Side-chain substitutions in a minibinder against a phage NlpC/P60 protein

The target, an NlpC/P60 family protein from unclassified Caudoviricetes, has the sequence: MNITEYIESVIGKPWVDRATGPDAFDCWGLVVDSFNKIEGVELPTVLGYSDGIKTSKCAKHEIERSHWIEVDKPTAGLVFVCEHSGGASHVGRMIDGLWCLHSPHGGSGVQVNKLAAMKRLNRNQTYRYFKYAPNSIS

The starting design, a 69-residue minibinder, has the sequence: QAEFEDKEEFIADANKPQDPDNPDDPYVNIQRKEDGRIEAEVTYTDADGGERTYRLDLDRSDLDRLFNR

The two are predicted to dock like this:
């Protein structure tokens, strides 16, 4: 499935904690589904983490301990992680260097926004970008 | 509808190189409406804090031009 077909299939779907589709997604669940549908890759879910831990924090822990390489600039296909003093607050996916596809907690559903505008609205957060790289870690 | 917020200008502007650290970008929210249409809501903020909002219907060809370029 190409990126445009995928966006059309998921845009507007509601946010549900720990959901991975097809009818609802949380922030990481959308990322997992997108890798499956676009790249044919099965990412680990966060179902093994305690239910009391936000999925964004579980996702960040999974990213930092395995198969991901941090990069300095947003490009197509990367995962972004929003962070503030309490740790990861949100995750989503870069469509390209300009556009984000994501399912934010408290939002109106799966949406597409410009990265620059998101940064302006959330100035107290930092953005980190990660490339999935299964050959780089054992 | 797109007469003075020209869809072609929007797509062309969205495809320009940008600096994510210091962009002069509008807020853009692309979402599905209840009737199944996909709409871009584009909000510009001027120096006085005033806002101007434009709404554009996006078909599949428009999405391809935005995201498969």
């Amino acid at each position: 499935m190409n990126i445009t077909e995928y966006i059309e299939s998921v845009i507007g779907k509601p946010w549900v904690d720990r959901a991975t589709g097809p009818d609802a997604f949380d922030c990481w669940g959308l990322v997992v589904d997108s890798f499956n549908k676009i790249e044919g890759v099965e990412l680990p879910t966060v179902l093994g983490y305690s239910d009391g831990i936000k999925t964004s924090k579980c996702a960040k822990h999974e990213i930092e301990r395995s198969h991901w390489i941090e990069v300095d600039k947003p490009t197509a296909g990367l995962v972004f992680v929003c962070e503030h003093s309490g740790g990861a607050s949100h995750v989503g996916r870069m469509i390209d260097g300009l556009w984000c596809l994501h399912s934010p907690h408290g939002g109106s559903g799966v949406q597409v926004n410009k990265l620059a505008a998101m940064k302006r609205l959330n100035r107290n957060q930092t953005y980190r970008y990660f490339k999935y790289a299964p050959n780089s870690i054992s | 509808q797109a007469e003075f917020e020209d869809k072609e200008e929007f797509i062309a502007d969205a495809n320009k190189p940008q600096d994510p650290d210091n962009p002069d970008d509008p807020y853009v929210n692309i979402q599905r409406k209840e009737d199944g249409r996909i709409e871009a809501e584009v909000t510009y903020t001027d120096a006085d804090g005033g806002e101007r909002t434009y709404r554009l219907d996006l078909d599949r060809s428009d999405l391809d031009r935005l995201f498969n370029r």

The site includes a target helix bearing T4, E5, I7 and E8, the nearby I11, strands bearing W99 and Q111 to K114, and a second helix bearing A116 to L121. The binder's first strand lies alongside target V112 and N113, while its second helix meets the target near T4. All structures and binding effects described here are computational estimates that only experiments could confirm.

1. The first variant changes P to A at position 23, I to T at position 30 and R to L at position 32. P23 grazes target R120, I30 packs against target I11, W99 and V112, and R32 hydrogen-bonds to the backbone of target E8. The modelled interface deteriorates sharply, with no reliable placement of the binder. A polar threonine among hydrophobic residues and the loss of the arginine's hydrogen bond are both plausible causes.

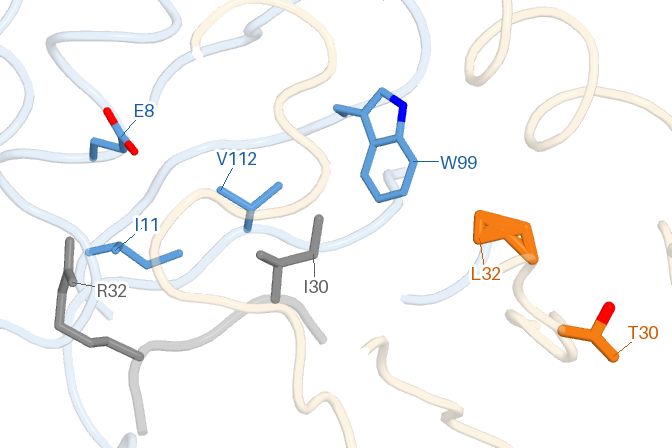
I to T at 30 and R to L at 32, overlaid on the earlier pose near target I11, W99 and V112, with old side chains gray, new ones orange and target residues blue. The close-ups each come from a single predicted structure, whose polar contacts are dashed; the description keeps to bonds found in a majority of the models.

2. Next come D to Q at position 21, I to L at position 38 and R to D at position 60. D21 has no stable partner, I38 rests on target E8 and I11, and R60 forms salt bridges with target E5 and E8. Predicted affinity decreases. L38 retains only I11, and D60 brings a negative charge close to E8. Trading attraction for repulsion is the likeliest explanation.

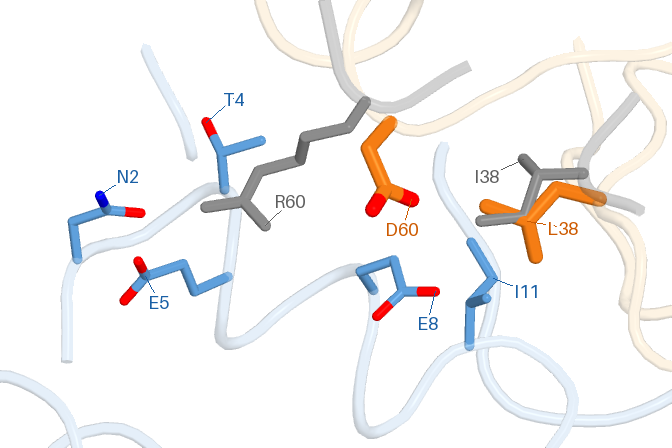
R to D at 60 and I to L at 38, with target T4, E5, E8 and I11.

3. This variant carries K to M at position 16, Y to W at position 27 and N to Y at position 29. K16 brushes target L98, Y27 lies on target A117 and L121, and both Y27 and N29 hydrogen-bond to target N113. The combination is predicted to impair binding. W27 keeps the packing and Y29 reaches target S108 and Q111, but neither bonds to N113, a loss that may outweigh the new contacts.

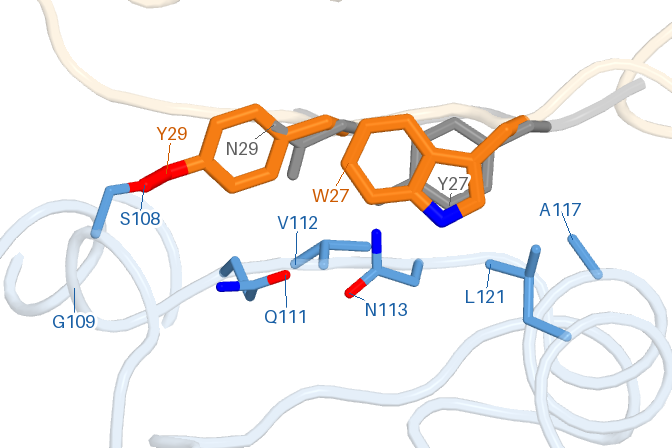
Y to W at 27 and N to Y at 29, with target S108, Q111, N113, A117 and L121.

4. The substitutions are D to P at position 25, I to R at position 38 and L to T at position 66. D25 makes a backbone hydrogen bond with target R120, I38 contacts target E8 and I11, and L66 skims target D96 and W99. The set is predicted to be very harmful, and no dependable complex emerges. Proline may distort the loop, or arginine may fit poorly against I11.

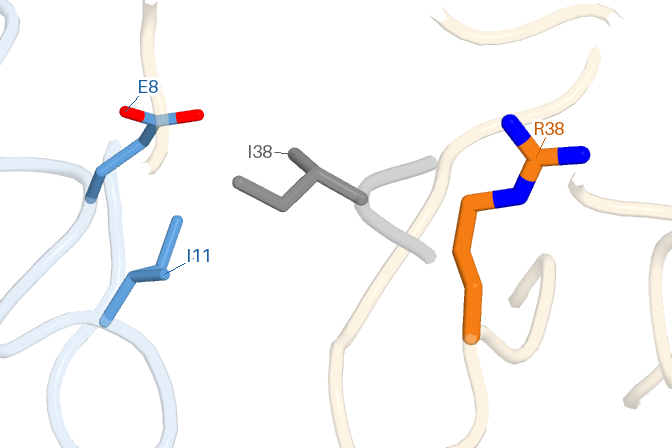
I to R at 38, overlaid on the earlier pose beside target E8 and I11.

5. A single substitution, N to T at position 29, replaces a residue that hydrogen-bonds to target N113. It is predicted to boost binding. T29 preserves that bond and adds packing against target Q111. Threonine probably suits the position because its hydroxyl serves the polar partner while its branched shape favors a strand. This variant becomes the working design.

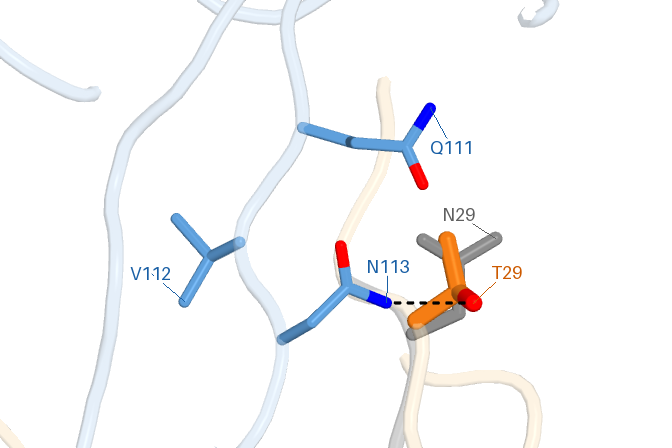
N to T at 29, with target Q111, V112 and N113.

6. The next variant has D to T at position 13, Y to R at position 27 and N to K at position 68. D13 lightly contacts target K114, Y27 engages target N113, A117 and L121, and N68 hydrogen-bonds to target T4. Together they are predicted to be harmless but bring no gain, and are not kept. R27 touches only A117, T13 and K68 lack steady partners, and binder R69 loses its salt bridge to target D96. These contacts appear dispensable here.

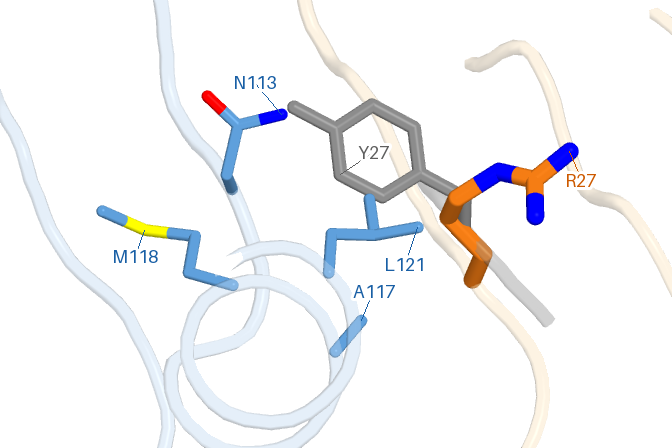
Y to R at 27, with target N113, A117 and L121.

7. Here Y to F at position 27 joins I to Y at position 30 and R to H at position 32. Y27 bonds to target N113, I30 sits among target I11, W99 and V112, and R32 bonds to the backbone of target E8 and I11. Predicted affinity decreases steeply, and the binder's position becomes uncertain. Tyrosine may be too bulky at 30, and histidine too short to replace the arginine.

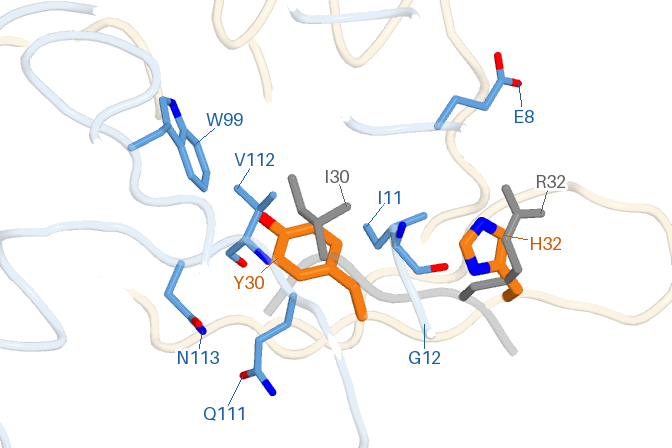
I to Y at 30 and R to H at 32, overlaid on the earlier pose near target E8, I11, W99 and V112.

8. This variant combines Y to L at position 27, E to P at position 34 and T to I at position 43. Of the old residues, only Y27 consistently touches the target, at N113, A117 and L121. The modelled interface improves, and all three substitutions enter the working design. L27 keeps the packing without the hydrogen bond to N113. P34 and I43 stay clear of the target and might stabilize the binder's fold, but the contacts do not explain the gain.

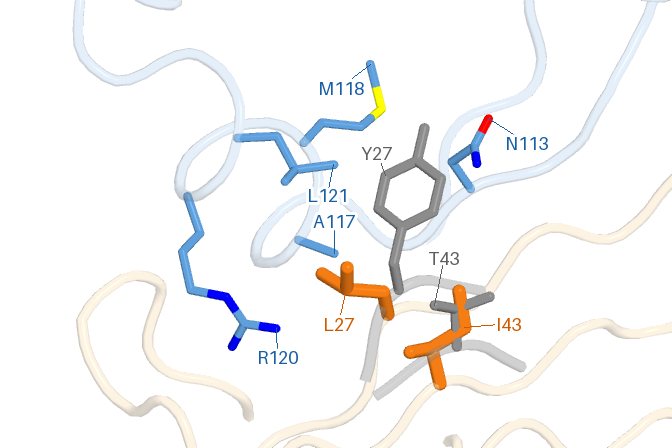
Y to L at 27 and T to I at 43, with target N113, A117 and L121.

9. The substitution N to L at position 68 replaces an amide that hydrogen-bonds to target T4. Predicted affinity is essentially unchanged, so the working design keeps N68. L68 packs against T4, and binder R60 picks up a hydrogen bond to it, while some packing elsewhere lapses. The gains and losses seem to cancel.

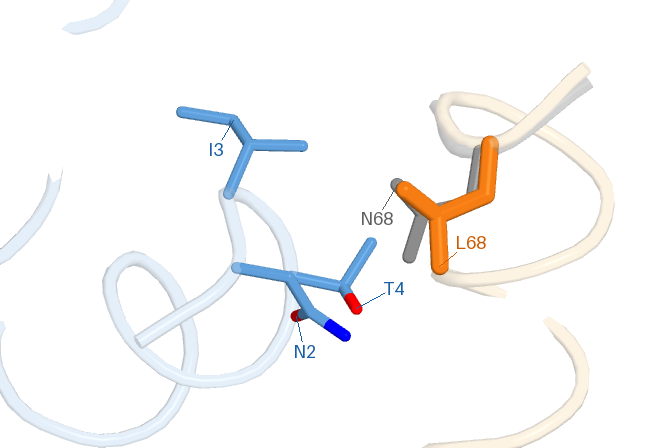
N to L at 68, with target N2, I3 and T4.

10. Next are N to Q at position 15, I to K at position 30 and R to A at position 32. N15 grazes target L98 and W99, I30 packs on target W99 and V112, and R32 bonds to the target backbone at E8 and I11. The variant is predicted to diminish binding severely, leaving no trustworthy pose. Lysine would put a charge in a hydrophobic patch, and alanine cannot make the arginine's side-chain hydrogen bonds.

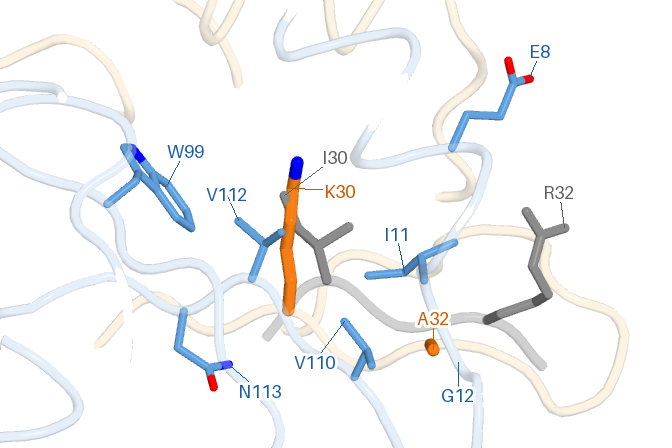
I to K at 30 and R to A at 32, with target E8, I11, W99 and V112.

11. This variant makes P to K at position 23, I to A at position 30 and I to Y at position 38. P23 brushes target R120, I30 contacts target W99 and V112, and I38 rests on target I11. The set is predicted to be strongly harmful, with no convincing complex. R32 is intact this time, so disturbed hydrophobic packing at 30 and 38 is a reasonable suspect, although the loop substitution may contribute.

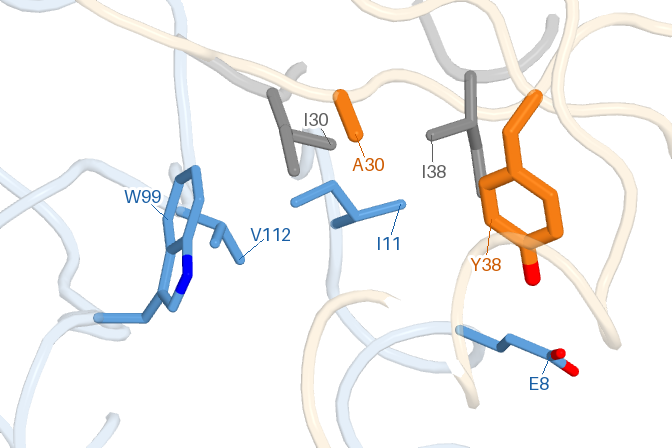
I to A at 30 and I to Y at 38, with target E8, I11, W99 and V112.

12. The lone substitution I to F at position 30 alters a residue that packs on target W99 and V112 and pairs with the V112 backbone. Predicted affinity decreases. F30 touches target I11 and V112 but loses W99 and the backbone hydrogen bond. The ring probably pushes the two strands apart, which suggests that hydrophobicity must come with the right size.

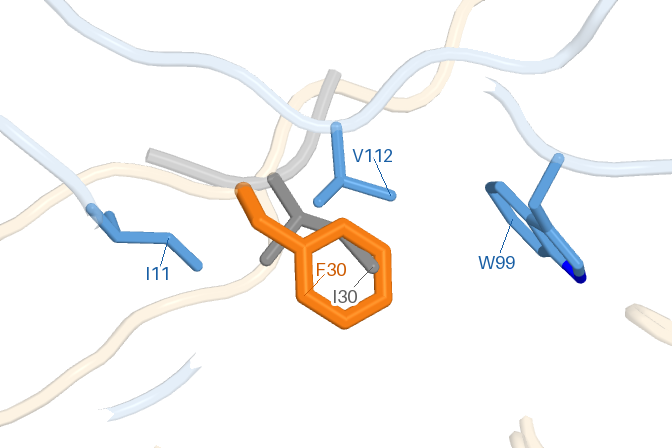
I to F at 30, with target I11, W99 and V112.

13. The same isoleucine, against target W99 and V112, now undergoes I to V at position 30. This is predicted to be harmless, without advantage, and I30 stays. V30 touches target I11 and V112 and, like phenylalanine, misses W99, but it preserves the backbone hydrogen bond. The comparison suggests that strand pairing matters more than touching W99 from this position.

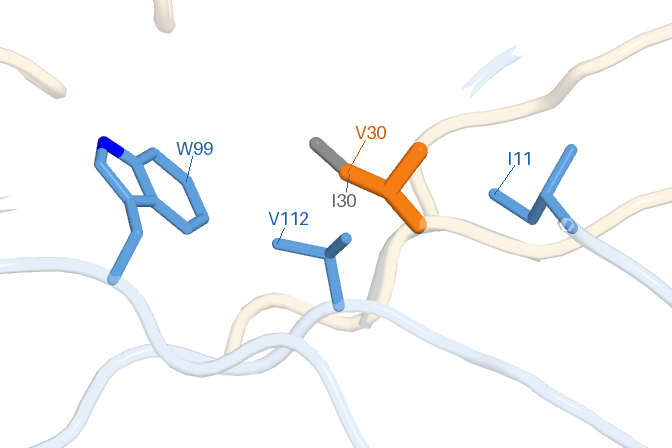
I to V at 30, with target I11, W99 and V112.

14. The substitution N to V at position 15 changes a helix residue in light contact with target L98 and W99. Predicted affinity holds steady, and the variant is set aside. V15 only grazes L98, probably burying too little surface to benefit from being hydrophobic.

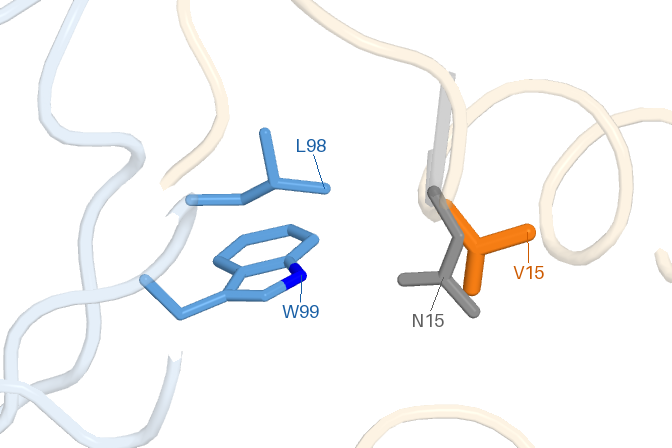
N to V at 15, with target L98 and W99.

15. This variant brings together D to N at position 24, L to E at position 27 and N to L at position 68. D24 has no lasting target contact, L27 lies on target A117 and L121, and N68 bonds to target T4. The combination is predicted to be helpful and becomes the working design. E27 keeps the same packing, while L68 covers target I3 and T4. Since L68 alone made little difference, the other substitutions probably contribute. Glutamate may complement the positive charge around target R120, although it forms no salt bridge.

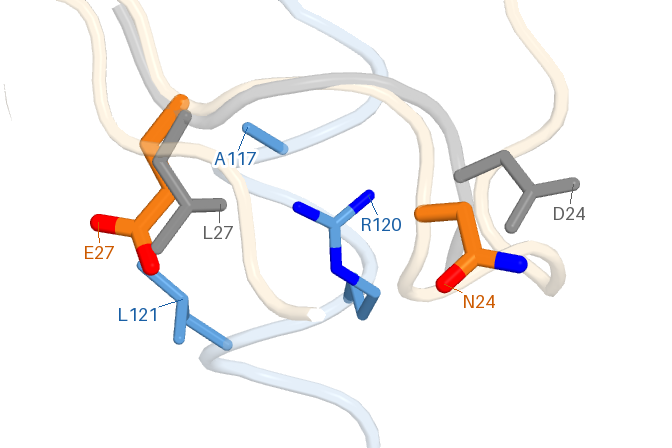
L to E at 27 and D to N at 24, with target A117, R120 and L121.

16. The substitution Q to D at position 18 affects a loop residue now packed against target K114 and A116. It is predicted to impair binding. D18 finds no steady partner, binder P20 leaves target A116 and K119, and binder D21 loses its salt bridge with target R123. The longer, neutral glutamine seems to help seat the whole loop.

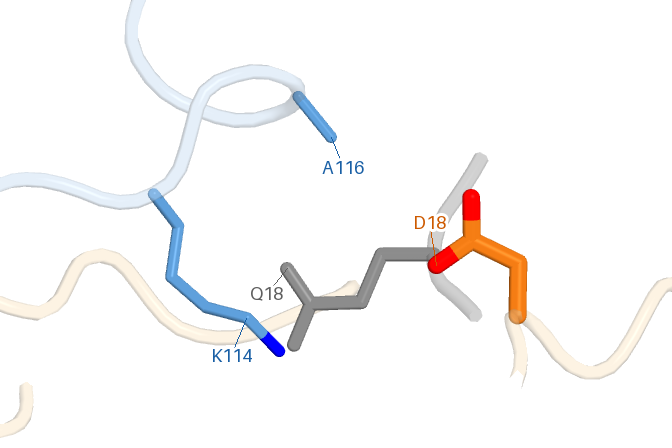
Q to D at 18, with target K114 and A116.

17. The next variant makes N to Q at position 15, where the asparagine now hydrogen-bonds to target W99. The effect on binding is predicted to be neutral, and N15 is retained. Q15 merely brushes target L98, while binder D25 gains a salt bridge with target K114. The bond to W99 appears either minor or replaceable.

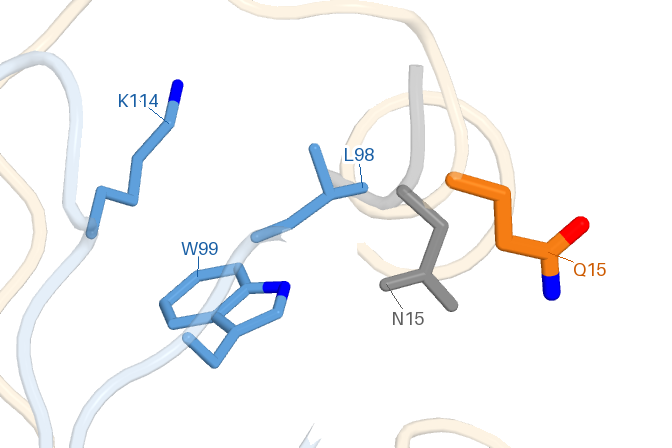
N to Q at 15, with target L98, W99 and K114.

18. This variant joins Q to D at position 18, N to D at position 22 and E to L at position 27. Q18 packs on target K114 and A116, N22 makes a backbone hydrogen bond with target R120, and E27 lies on target A117 and L121. The modelled interface deteriorates. D18 now forms a salt bridge with K114 and L27 keeps the packing, but D22 loses R120 and binder P20 leaves target K119. Aspartate at 18 may again unsettle the loop despite its favorable charge.

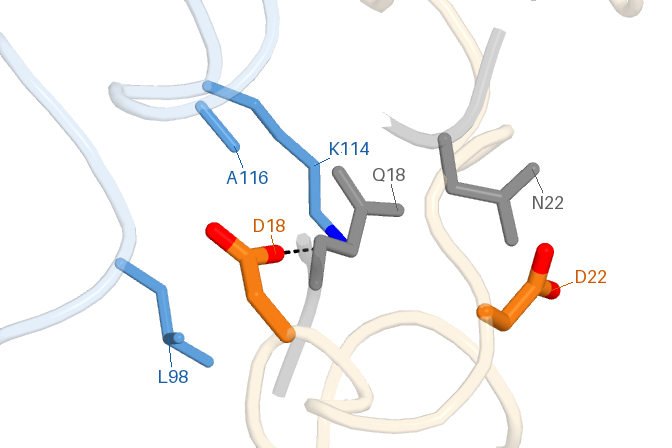
Q to D at 18 and N to D at 22, with target L98, K114 and A116.

The best design is variant 15, which is predicted to bind far better than the start and has a confidently modelled interface. It carries N24, E27, T29, P34, I43 and L68, and its sequence is: QAEFEDKEEFIADANKPQDPDNPNDPEVTIQRKPDGRIEAEVIYTDADGGERTYRLDLDRSDLDRLFLR

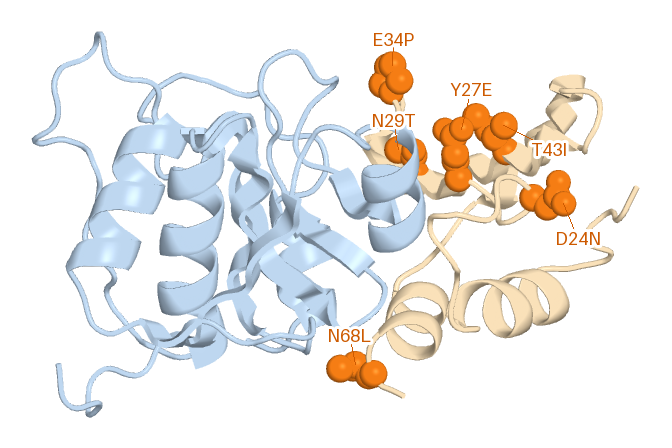
The final complex, with the target pale blue, the binder pale orange and side chains that differ from the start as orange spheres.

The predictions favor a binder whose first strand pairs with target V112. Binder position 30 needs a compact, branched hydrophobic residue, isoleucine or valine, facing the patch of target I11, W99 and V112. Phenylalanine is disfavored there, and the polar, charged and very small replacements appear only in combinations that lose a reliable pose. Threonine at binder position 29 suits target Q111 and N113. Binder R32 and I38, beside target E8 and I11, are worth keeping, although neither was changed alone.

At the edges, the predictions favor positive charge at binder position 60, opposite target E5 and E8, and glutamine at 18, against target K114 and A116. Aspartate is best avoided at both. Binder positions 15, 27 and 68 are more permissive: 15 accepts polar or hydrophobic residues, 27 can cover target A117 and L121 with leucine or glutamate, and 68 can meet target T4 by either hydrogen bonding or packing.